# Tuning a nanobody against a DNA ligase BRCT domain

The target is the BRCT domain of DNA ligase from *Mesomycoplasma hyopneumoniae*.

Target sequence: LTNQSNSWASFAISGKLSKPRDEYVRIIEESGASFHESLTKKTDFLLLGQSAGSKIEKAKKAGIKIINEVQFFDLIKNSKKT

Starting nanobody, numbered sequentially along the chain: QVQLVESGGGLVQAGGSLRLSCAASGFTFILSNMGWYRQAPGKQRELVAAISGRGRTFYADFVEGRFTISRGNAKNTVYLQMNSLSVEDTAVYYCATIGLRGPDTGGDYWGQGTQVTVSS

In silico complex, binder last:
């Protein structure tokens, strides 16, 4: 069992994104990261769309990095494959 | 362009301590996961320690509490404090960025490394 399948790069999503939500989940999982609907202490990033709800304050209190779509795609782009 | 520059290596007696630094530029440091890897002659490069953008840390089993990874986000710098060094810690130590797959698949971008030599 390795660390690559766990919480090292875990995402949640809040709000309305430019593309269907399933597409972002697919991109996250294809990059080797994980997606979980609920924010937990293991969540690393909250991908924030329009009209986001209460997850923002929860993320701030938990020290979760809040990113927009531009930053999200920059992370994907800068994450090389071995 | 991503640039990682290690410093702080050198010669040290067994039982001694060293602090390595890695100055980073060319990317959004505070969002990035960072790590230290090492490679001894004739051996495969191995993870020593990793730290997430949030500051969560991970250590290889052989570290056994002797090393501490940290980050200075204001200085775009990652540190490795190495205590209780033994000759088995002799290696070139590399700073790396760590992608979304995590540290076990290796780093994405690498520094040139800094030599650590532990004498008995």
């Amino acid at each position: 069992l390795t660390n690559q399948s766990n919480s090292w790069a875990s995402f949640a999503i809040s709000g309305k994104l430019s593309k269907p939500r399933d597409e972002y989940v697919r991109i996250i999982e294809e990059s080797g990261a994980s997606f979980h609907e609920s924010l937990t202490k293991k969540t690393d990033f909250l991908l924030l769309g329009q009209s986001a709800g209460s997850k923002i304050e929860k993320a701030k209190k938990a020290g979760i990095k809040i990113i927009n779509e531009v930053q999200f795609f920059d992370l994907i782009k800068n994450s090389k494959k071995t | 362009q991503v640039q990682l520059v290690e410093s702080g290596g050198g010669l040290v007696q067994a039982g001694g301590s060293l602090r390595l630094s890695c100055a980073a530029s060319g990317f959004t440091f505070i969002l990035s996961n960072m790590g230290w890897y090492r490679q001894a002659p004739g051996k495969q490069r191995e993870l020593v320690a990793a730290i997430s953008g949030r500051g969560r840390t991970f250590y290889a089993d052989f570290v056994e509490g002797r090393f501490t990874i940290s980050r200075g986000n204001a200085k775009n710098t990652v540190y490795l404090q190495m205590n209780s060094l033994s000759v088995e810690d002799t290696a070139v130590y590399y700073c790396a960025t760590i992608g979304l797959r995590g540290p076990d698949t290796g780093g994405d971008y690498w520094g040139q490394g800094t030599q650590v030599t532990v004498s008995s």

All structures and shifts in binding described here are computed, not measured.

## 1. F58H

Phe58, in the nanobody's CDR2, rests against Trp8 in a target loop. Relative to the starting design, F58H seems to favor complex formation in the prediction, and this variant becomes the incumbent, the design that changes are built on.

His58 keeps the Trp8 contact, while binder Asp104 and Tyr109 let go of target Asn3 and Lys80. A smaller, more polar ring appears acceptable here, though the contacts do not explain the gain.

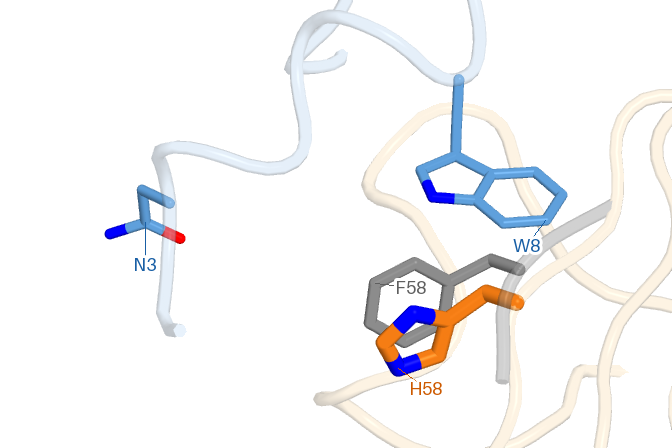
F58H near target Asn3 and Trp8, with the old side chain gray, the new one orange and target residues blue. Here and below, any dashes link polar atoms that lie close in one sampled model; the text goes by what most predictions agree on, which may be fewer bonds.

## 2. G99L

Gly99 in CDR3 only grazes target Ser79. The short version for G99L: much worse predicted binding.

No reliable pose emerges. Leucine may be too bulky, or the loop may need a backbone shape that glycine adopts more easily. Gly99 stays.

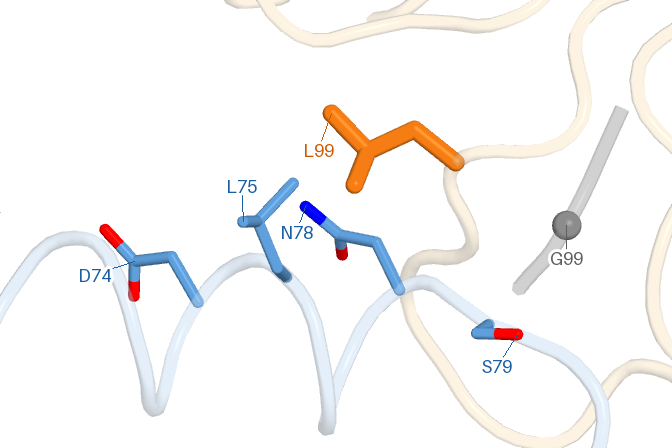
G99L overlaid on the earlier pose, near target Asp74, Leu75, Asn78 and Ser79.

## 3. T97K

Thr97, at the base of CDR3, has no lasting contact with the target. When it comes to T97K, modelled binding stays about where it was, and the incumbent stands.

The longer lysine just reaches target Asn78, probably too lightly to matter.

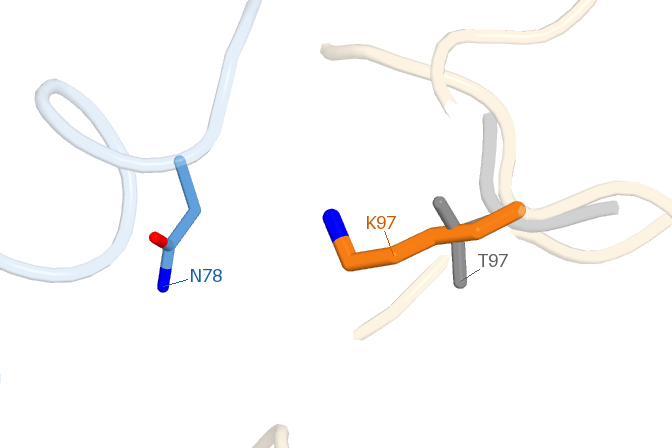
T97K beside target Asn78.

## 4. G99S/D108Q

In CDR3, Gly99 skims target Ser79, while Asp108 lies against Ser79 and Lys80 and hydrogen-bonds to the latter through its own backbone. Compared with the incumbent, G99S/D108Q is predicted to disfavor complex formation, so neither change is kept.

Ser99 still only skims Ser79. Gln108 bonds to the Ser79 backbone but gives up Lys80. That loss, the missing negative charge or the replacement of glycine could each be responsible.

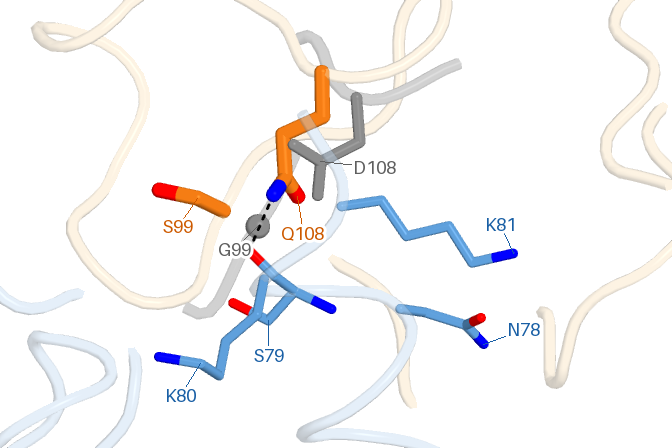
G99S/D108Q with target Asn78, Ser79, Lys80 and Lys81.

## 5. I51D/T97K

Ile51 in CDR2 brushes target Trp8, and binder Thr97 has no steady partner. In short, I51D/T97K is expected to bind better, and both changes enter the incumbent.

Neither new residue engages the target much, but the pose shifts. Binder Thr28 gains a hydrogen bond to target Asp74. Binder Arg54 trades bonds to the target backbone at Lys41, Thr43 and Ala62 for a bond to the Trp8 backbone and a salt bridge with Asp44. Since T97K alone looks neutral, Asp51 probably drives the gain indirectly, perhaps with help from Lys97.

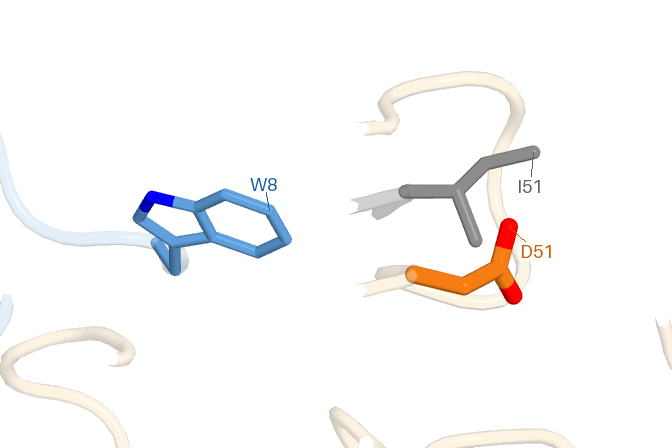
I51D beside target Trp8.

## 6. P103K

Pro103 in CDR3 leans on target Trp8. With P103K, computed binding gets far worse, and proline is retained.

The variant cannot be placed on the target with confidence. Proline's compact ring may both brace the loop and fit against the tryptophan, jobs that a flexible, charged lysine would do poorly.

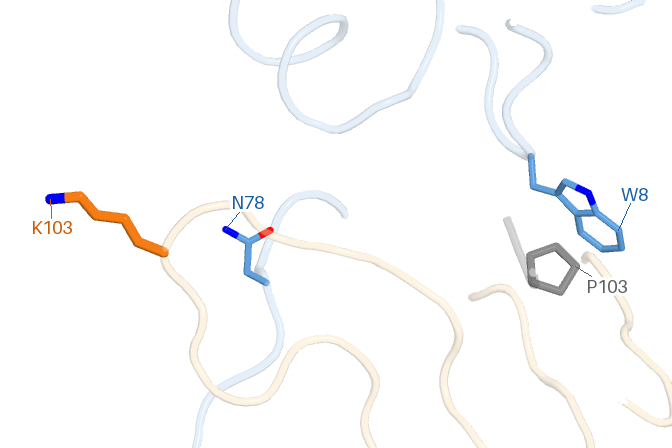
P103K overlaid on the earlier pose, near target Trp8 and Asn78.

## 7. D51L

Binder Asp51 makes only glancing contact with target Trp8. Relative to the incumbent, D51L seems to disfavor the modelled complex, so Asp51 stays.

Leu51 is just as peripheral, but binder Arg54 returns to the backbone of target Lys41 and Thr43, losing its Trp8 bond, Asp44 salt bridge and Phe45 contact. Leucine thus resembles the original isoleucine, suggesting that position 51 acts by influencing where Arg54 sits.

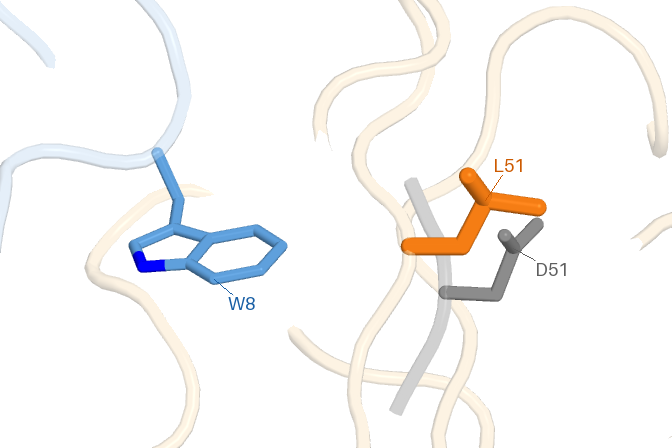
D51L beside target Trp8.

## 8. R54K

Arg54 in CDR2 bonds to the target's Trp8 backbone, pairs with Asp44 and lies along Phe45 and Lys65. The short version for R54K: worse predicted binding, and the incumbent holds.

Lys54 touches Asp44 and Phe45 but forms neither the hydrogen bond nor the salt bridge. Positive charge alone seems insufficient; arginine's broad guanidinium group can serve several partners at once.

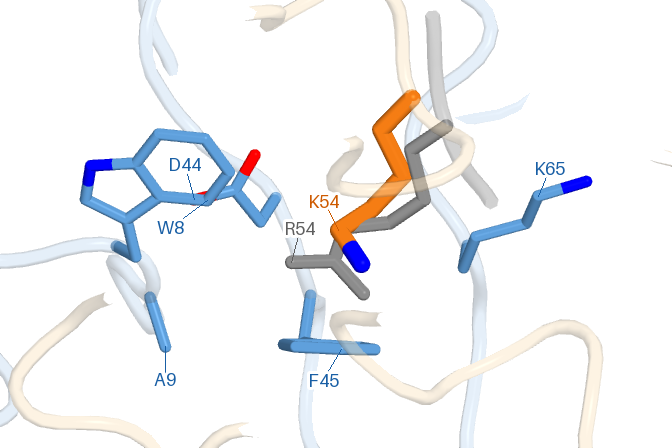
R54K among target Trp8, Asp44, Phe45 and Lys65.

## 9. P103W

The ring of binder Pro103 meets target Trp8. When it comes to P103W, modelled binding gets worse, and the change is dropped.

Trp103 still meets Trp8, but binder Leu100 loses its backbone bond to that residue and its contacts with target Phe11 and Ala33. Gains elsewhere apparently fail to compensate. Taken with P103K, this suggests that proline holds CDR3 in shape.

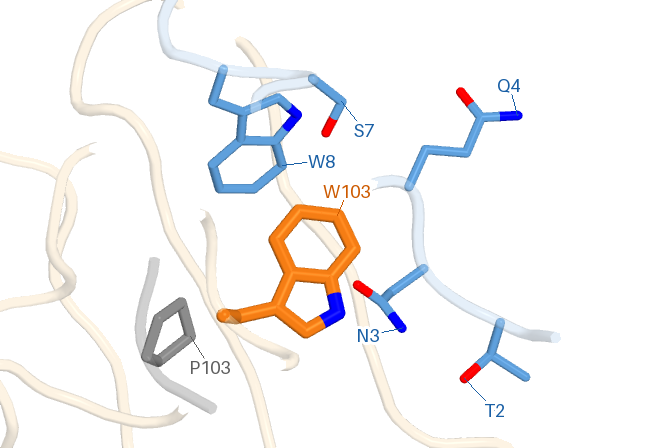
P103W near target Asn3, Gln4, Ser7 and Trp8.

## 10. A50Y

Ala50 in CDR2 sets its methyl group against target Trp8. Relative to the incumbent, A50Y is predicted to strongly disfavor complex formation, so alanine remains.

No dependable pose is found. The small alanine probably leaves room for Trp8 that a tyrosine ring would fill.

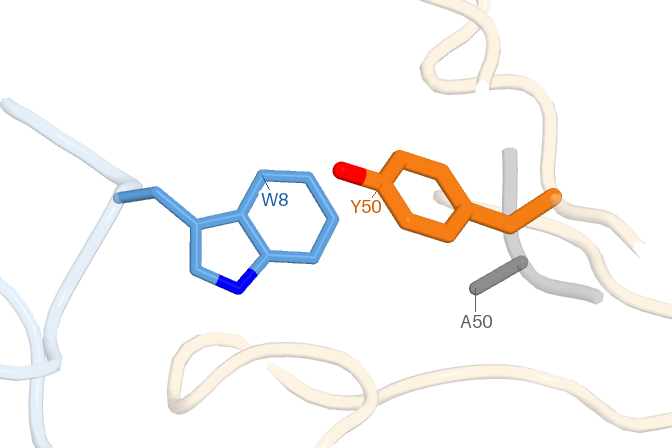
A50Y with target Trp8.

## 11. L31Q

Leu31 in CDR1 contacts target Gln71 and the strand residues Phe45, Lys65 and Ile67. In brief, L31Q is expected to bind worse and is not adopted.

Gln31 retains only Phe45 and Lys65, and binder Thr28 loses its bond to target Asp74. A polar amide likely suits this largely hydrophobic patch less well than leucine.

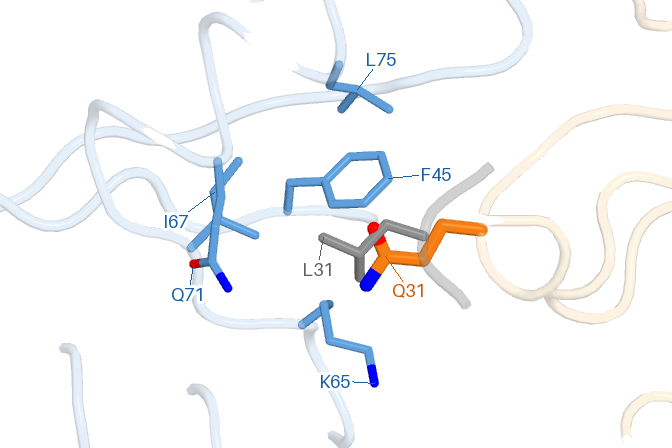
L31Q among target Phe45, Lys65, Ile67, Gln71 and Leu75.

## 12. R54S/D108I

Binder Arg54 spans target Trp8, Asp44, Phe45 and Lys65, while binder Asp108 touches target Ser79. With R54S/D108I, computed binding gets worse, leaving the incumbent in place.

Ser54 hydrogen-bonds to Asp44 but reaches none of arginine's other partners. Ile108 spreads along target Ser79, Lys80 and Lys81. Losing arginine is a plausible cause given R54K, although the two changes cannot be separated here.

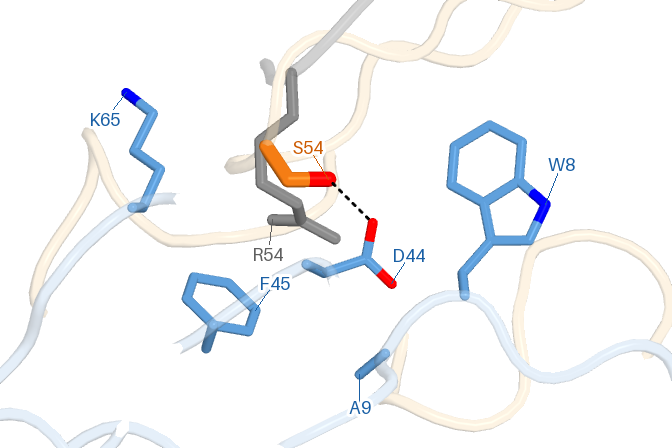
R54S among target Trp8, Asp44, Phe45 and Lys65.

## 13. L100F

Leu100 in CDR3 shares a backbone-to-backbone hydrogen bond with target Trp8 and nestles against Ala9, Phe11 and Ala33. Relative to the incumbent, L100F seems to favor the modelled complex, and it becomes the new incumbent.

Phe100 keeps those contacts and adds target Ser31 and Gly32, while binder Leu31 picks up target Leu75. The larger aromatic side chain probably fills this mostly nonpolar site more completely.

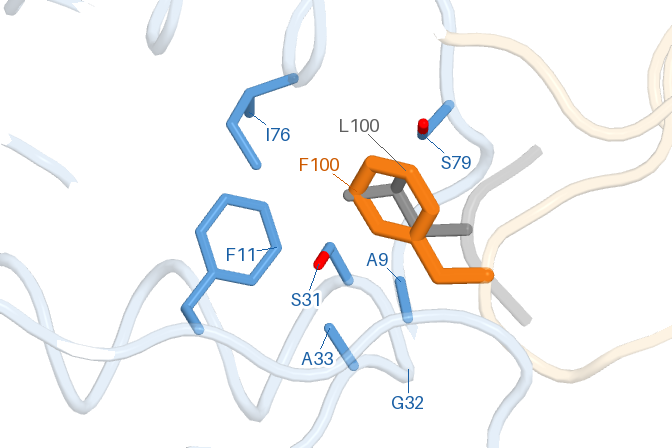
L100F among target Ala9, Phe11, Ser31, Gly32 and Ala33.

## 14. F100R

Binder Phe100 now covers target Ala9, Phe11 and Ser31 through Ala33. The short version for F100R: far worse predicted binding, so phenylalanine stays.

The prediction yields no trustworthy arrangement. Burying a charge among these uncharged residues would presumably be costly.

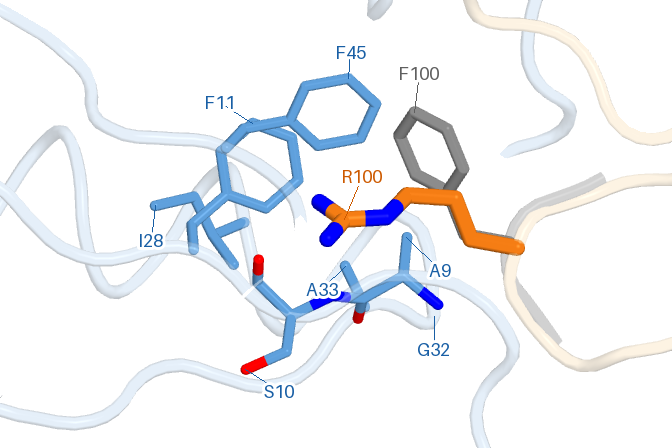
F100R overlaid on the earlier pose, near target Ala9, Phe11, Ile28 and Ala33.

## 15. T57V

Thr57 in CDR2 hardly reaches target Trp8. As for T57V, computed binding stays roughly where it was, and the incumbent is unchanged.

Valine, similar in shape, is equally marginal to the interface, so the threonine hydroxyl seems to contribute little.

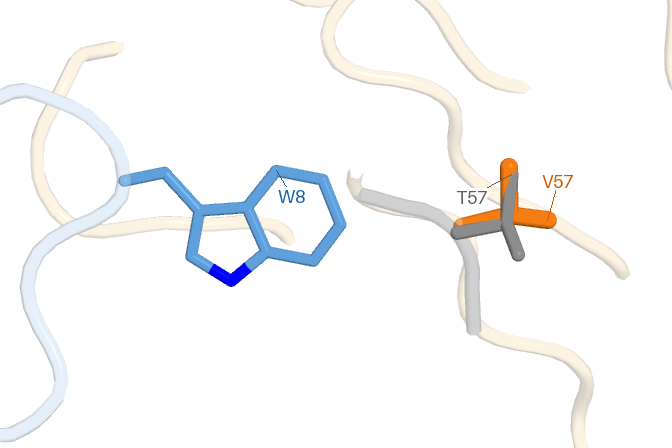
T57V beside target Trp8.

## 16. F100V/Y109R

In CDR3, Phe100 occupies the site around target Phe11, and Tyr109 rests on target Asn78. Against the incumbent, F100V/Y109R is predicted to disfavor complex formation sharply, and both changes are discarded.

Val100 keeps the backbone bond to target Trp8 and touches Ile76, but loses Phe11 and Gly32. Arg109 leaves Asn78 and merely grazes target Thr82. An underfilled hydrophobic site, the missing tyrosine or both may account for the drop.

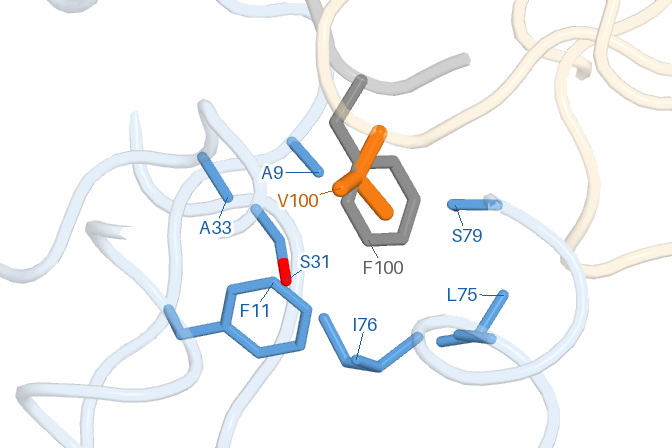
F100V among target Ala9, Phe11, Ser31, Ala33 and Ile76.

## 17. D108E

Binder Asp108 lies against target Lys80 and hydrogen-bonds to its backbone. The short prediction for D108E: likely no change in binding, so aspartate remains.

Glu108 preserves these interactions and adds contact with target Ser79, while binder Lys97 loses a bond to the target's Asn78 backbone. Either acidic side chain seems to serve.

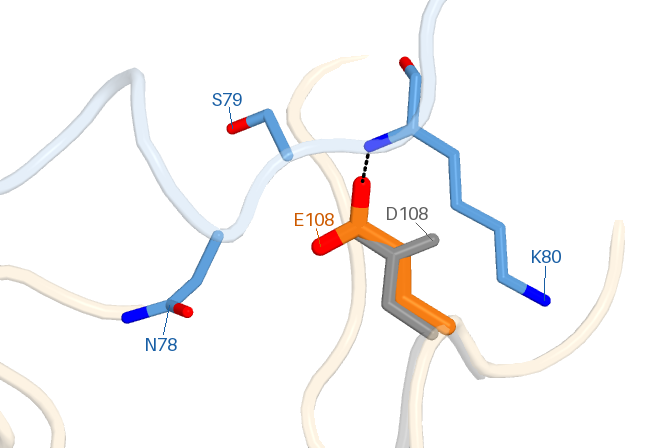
D108E with target Asn78, Ser79 and Lys80.

## 18. R56Y

Arg56 in CDR2 bonds to the backbone of target Ser7 and flanks Trp8. When it comes to R56Y, modelled binding gets much worse, and arginine is kept.

With no credible pose to inspect, the reason is uncertain. A rigid tyrosine may be unable to lie along Trp8 while also reaching the backbone.

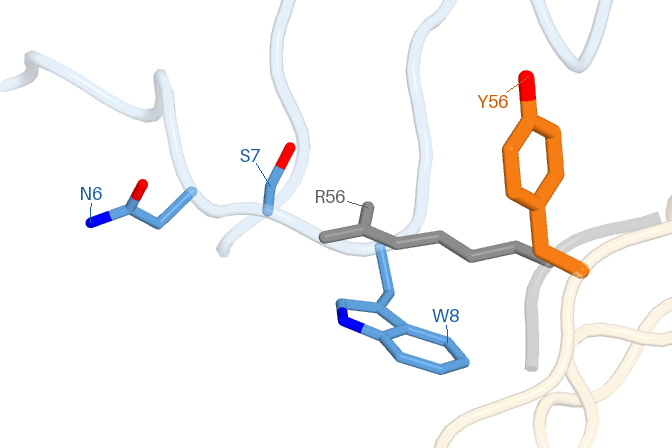
R56Y overlaid on the earlier pose, near target Asn6, Ser7 and Trp8.

## 19. R101V

Arg101 in CDR3 hydrogen-bonds to target Thr82 and the backbone of Glu30, Ser31 and Lys80, and also touches Gly32. Relative to the incumbent, R101V is expected to strongly disfavor complex formation and is set aside.

The complex cannot be modelled reliably. Short, nonpolar valine has no side-chain donors, so it presumably cannot link these separate stretches of the target.

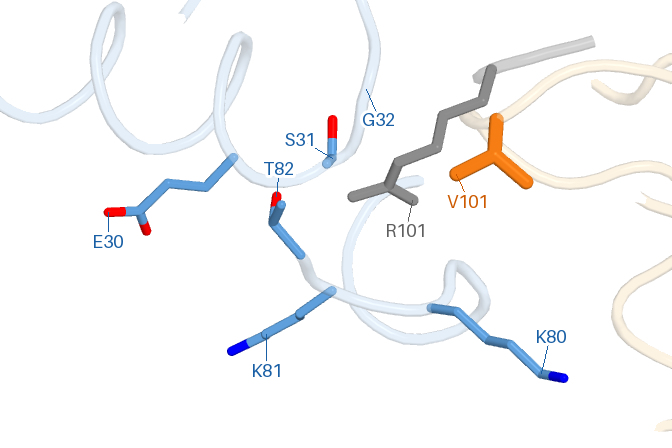
R101V overlaid on the earlier pose, near target Glu30, Ser31, Lys80 and Thr82.

## What this target wants from a binder

The best design overall is variant 13, carrying I51D/F58H/T97K/L100F. Its predicted binding is far better than that of the starting nanobody, with moderate confidence in the modelled interface.

Final sequence: QVQLVESGGGLVQAGGSLRLSCAASGFTFILSNMGWYRQAPGKQRELVAADSGRGRTHYADFVEGRFTISRGNAKNTVYLQMNSLSVEDTAVYYCAKIGFRGPDTGGDYWGQGTQVTVSS

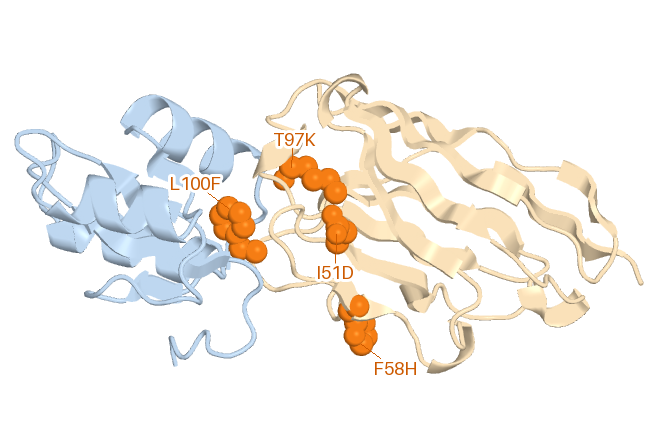
The final complex, with the target pale blue, the binder pale orange and side chains that differ from the start as orange spheres.

The predictions favor a binder that surrounds target Trp8 with a small Ala50, a long Arg56, a rigid Pro103 and histidine rather than phenylalanine at 58. They also favor hydrophobic side chains facing the target's strands: Phe100 against Ala9 and Phe11, and Leu31 against Phe45.

Arginines supply much of the polar anchoring, with binder Arg54 engaging target Asp44 and the Trp8 backbone, and binder Arg101 joining target Glu30 and Ser31 to the C-terminal tail. Alongside Lys97, aspartate is preferred at binder position 51, apparently for its effect on the pose. Conservative changes at 57 and 108 make little difference.

On the binder, the predictions argue against bulk at 50 or 99, a positive charge at 100, a polar amide at 31, and replacing Pro103 or the arginines at 54, 56 and 101.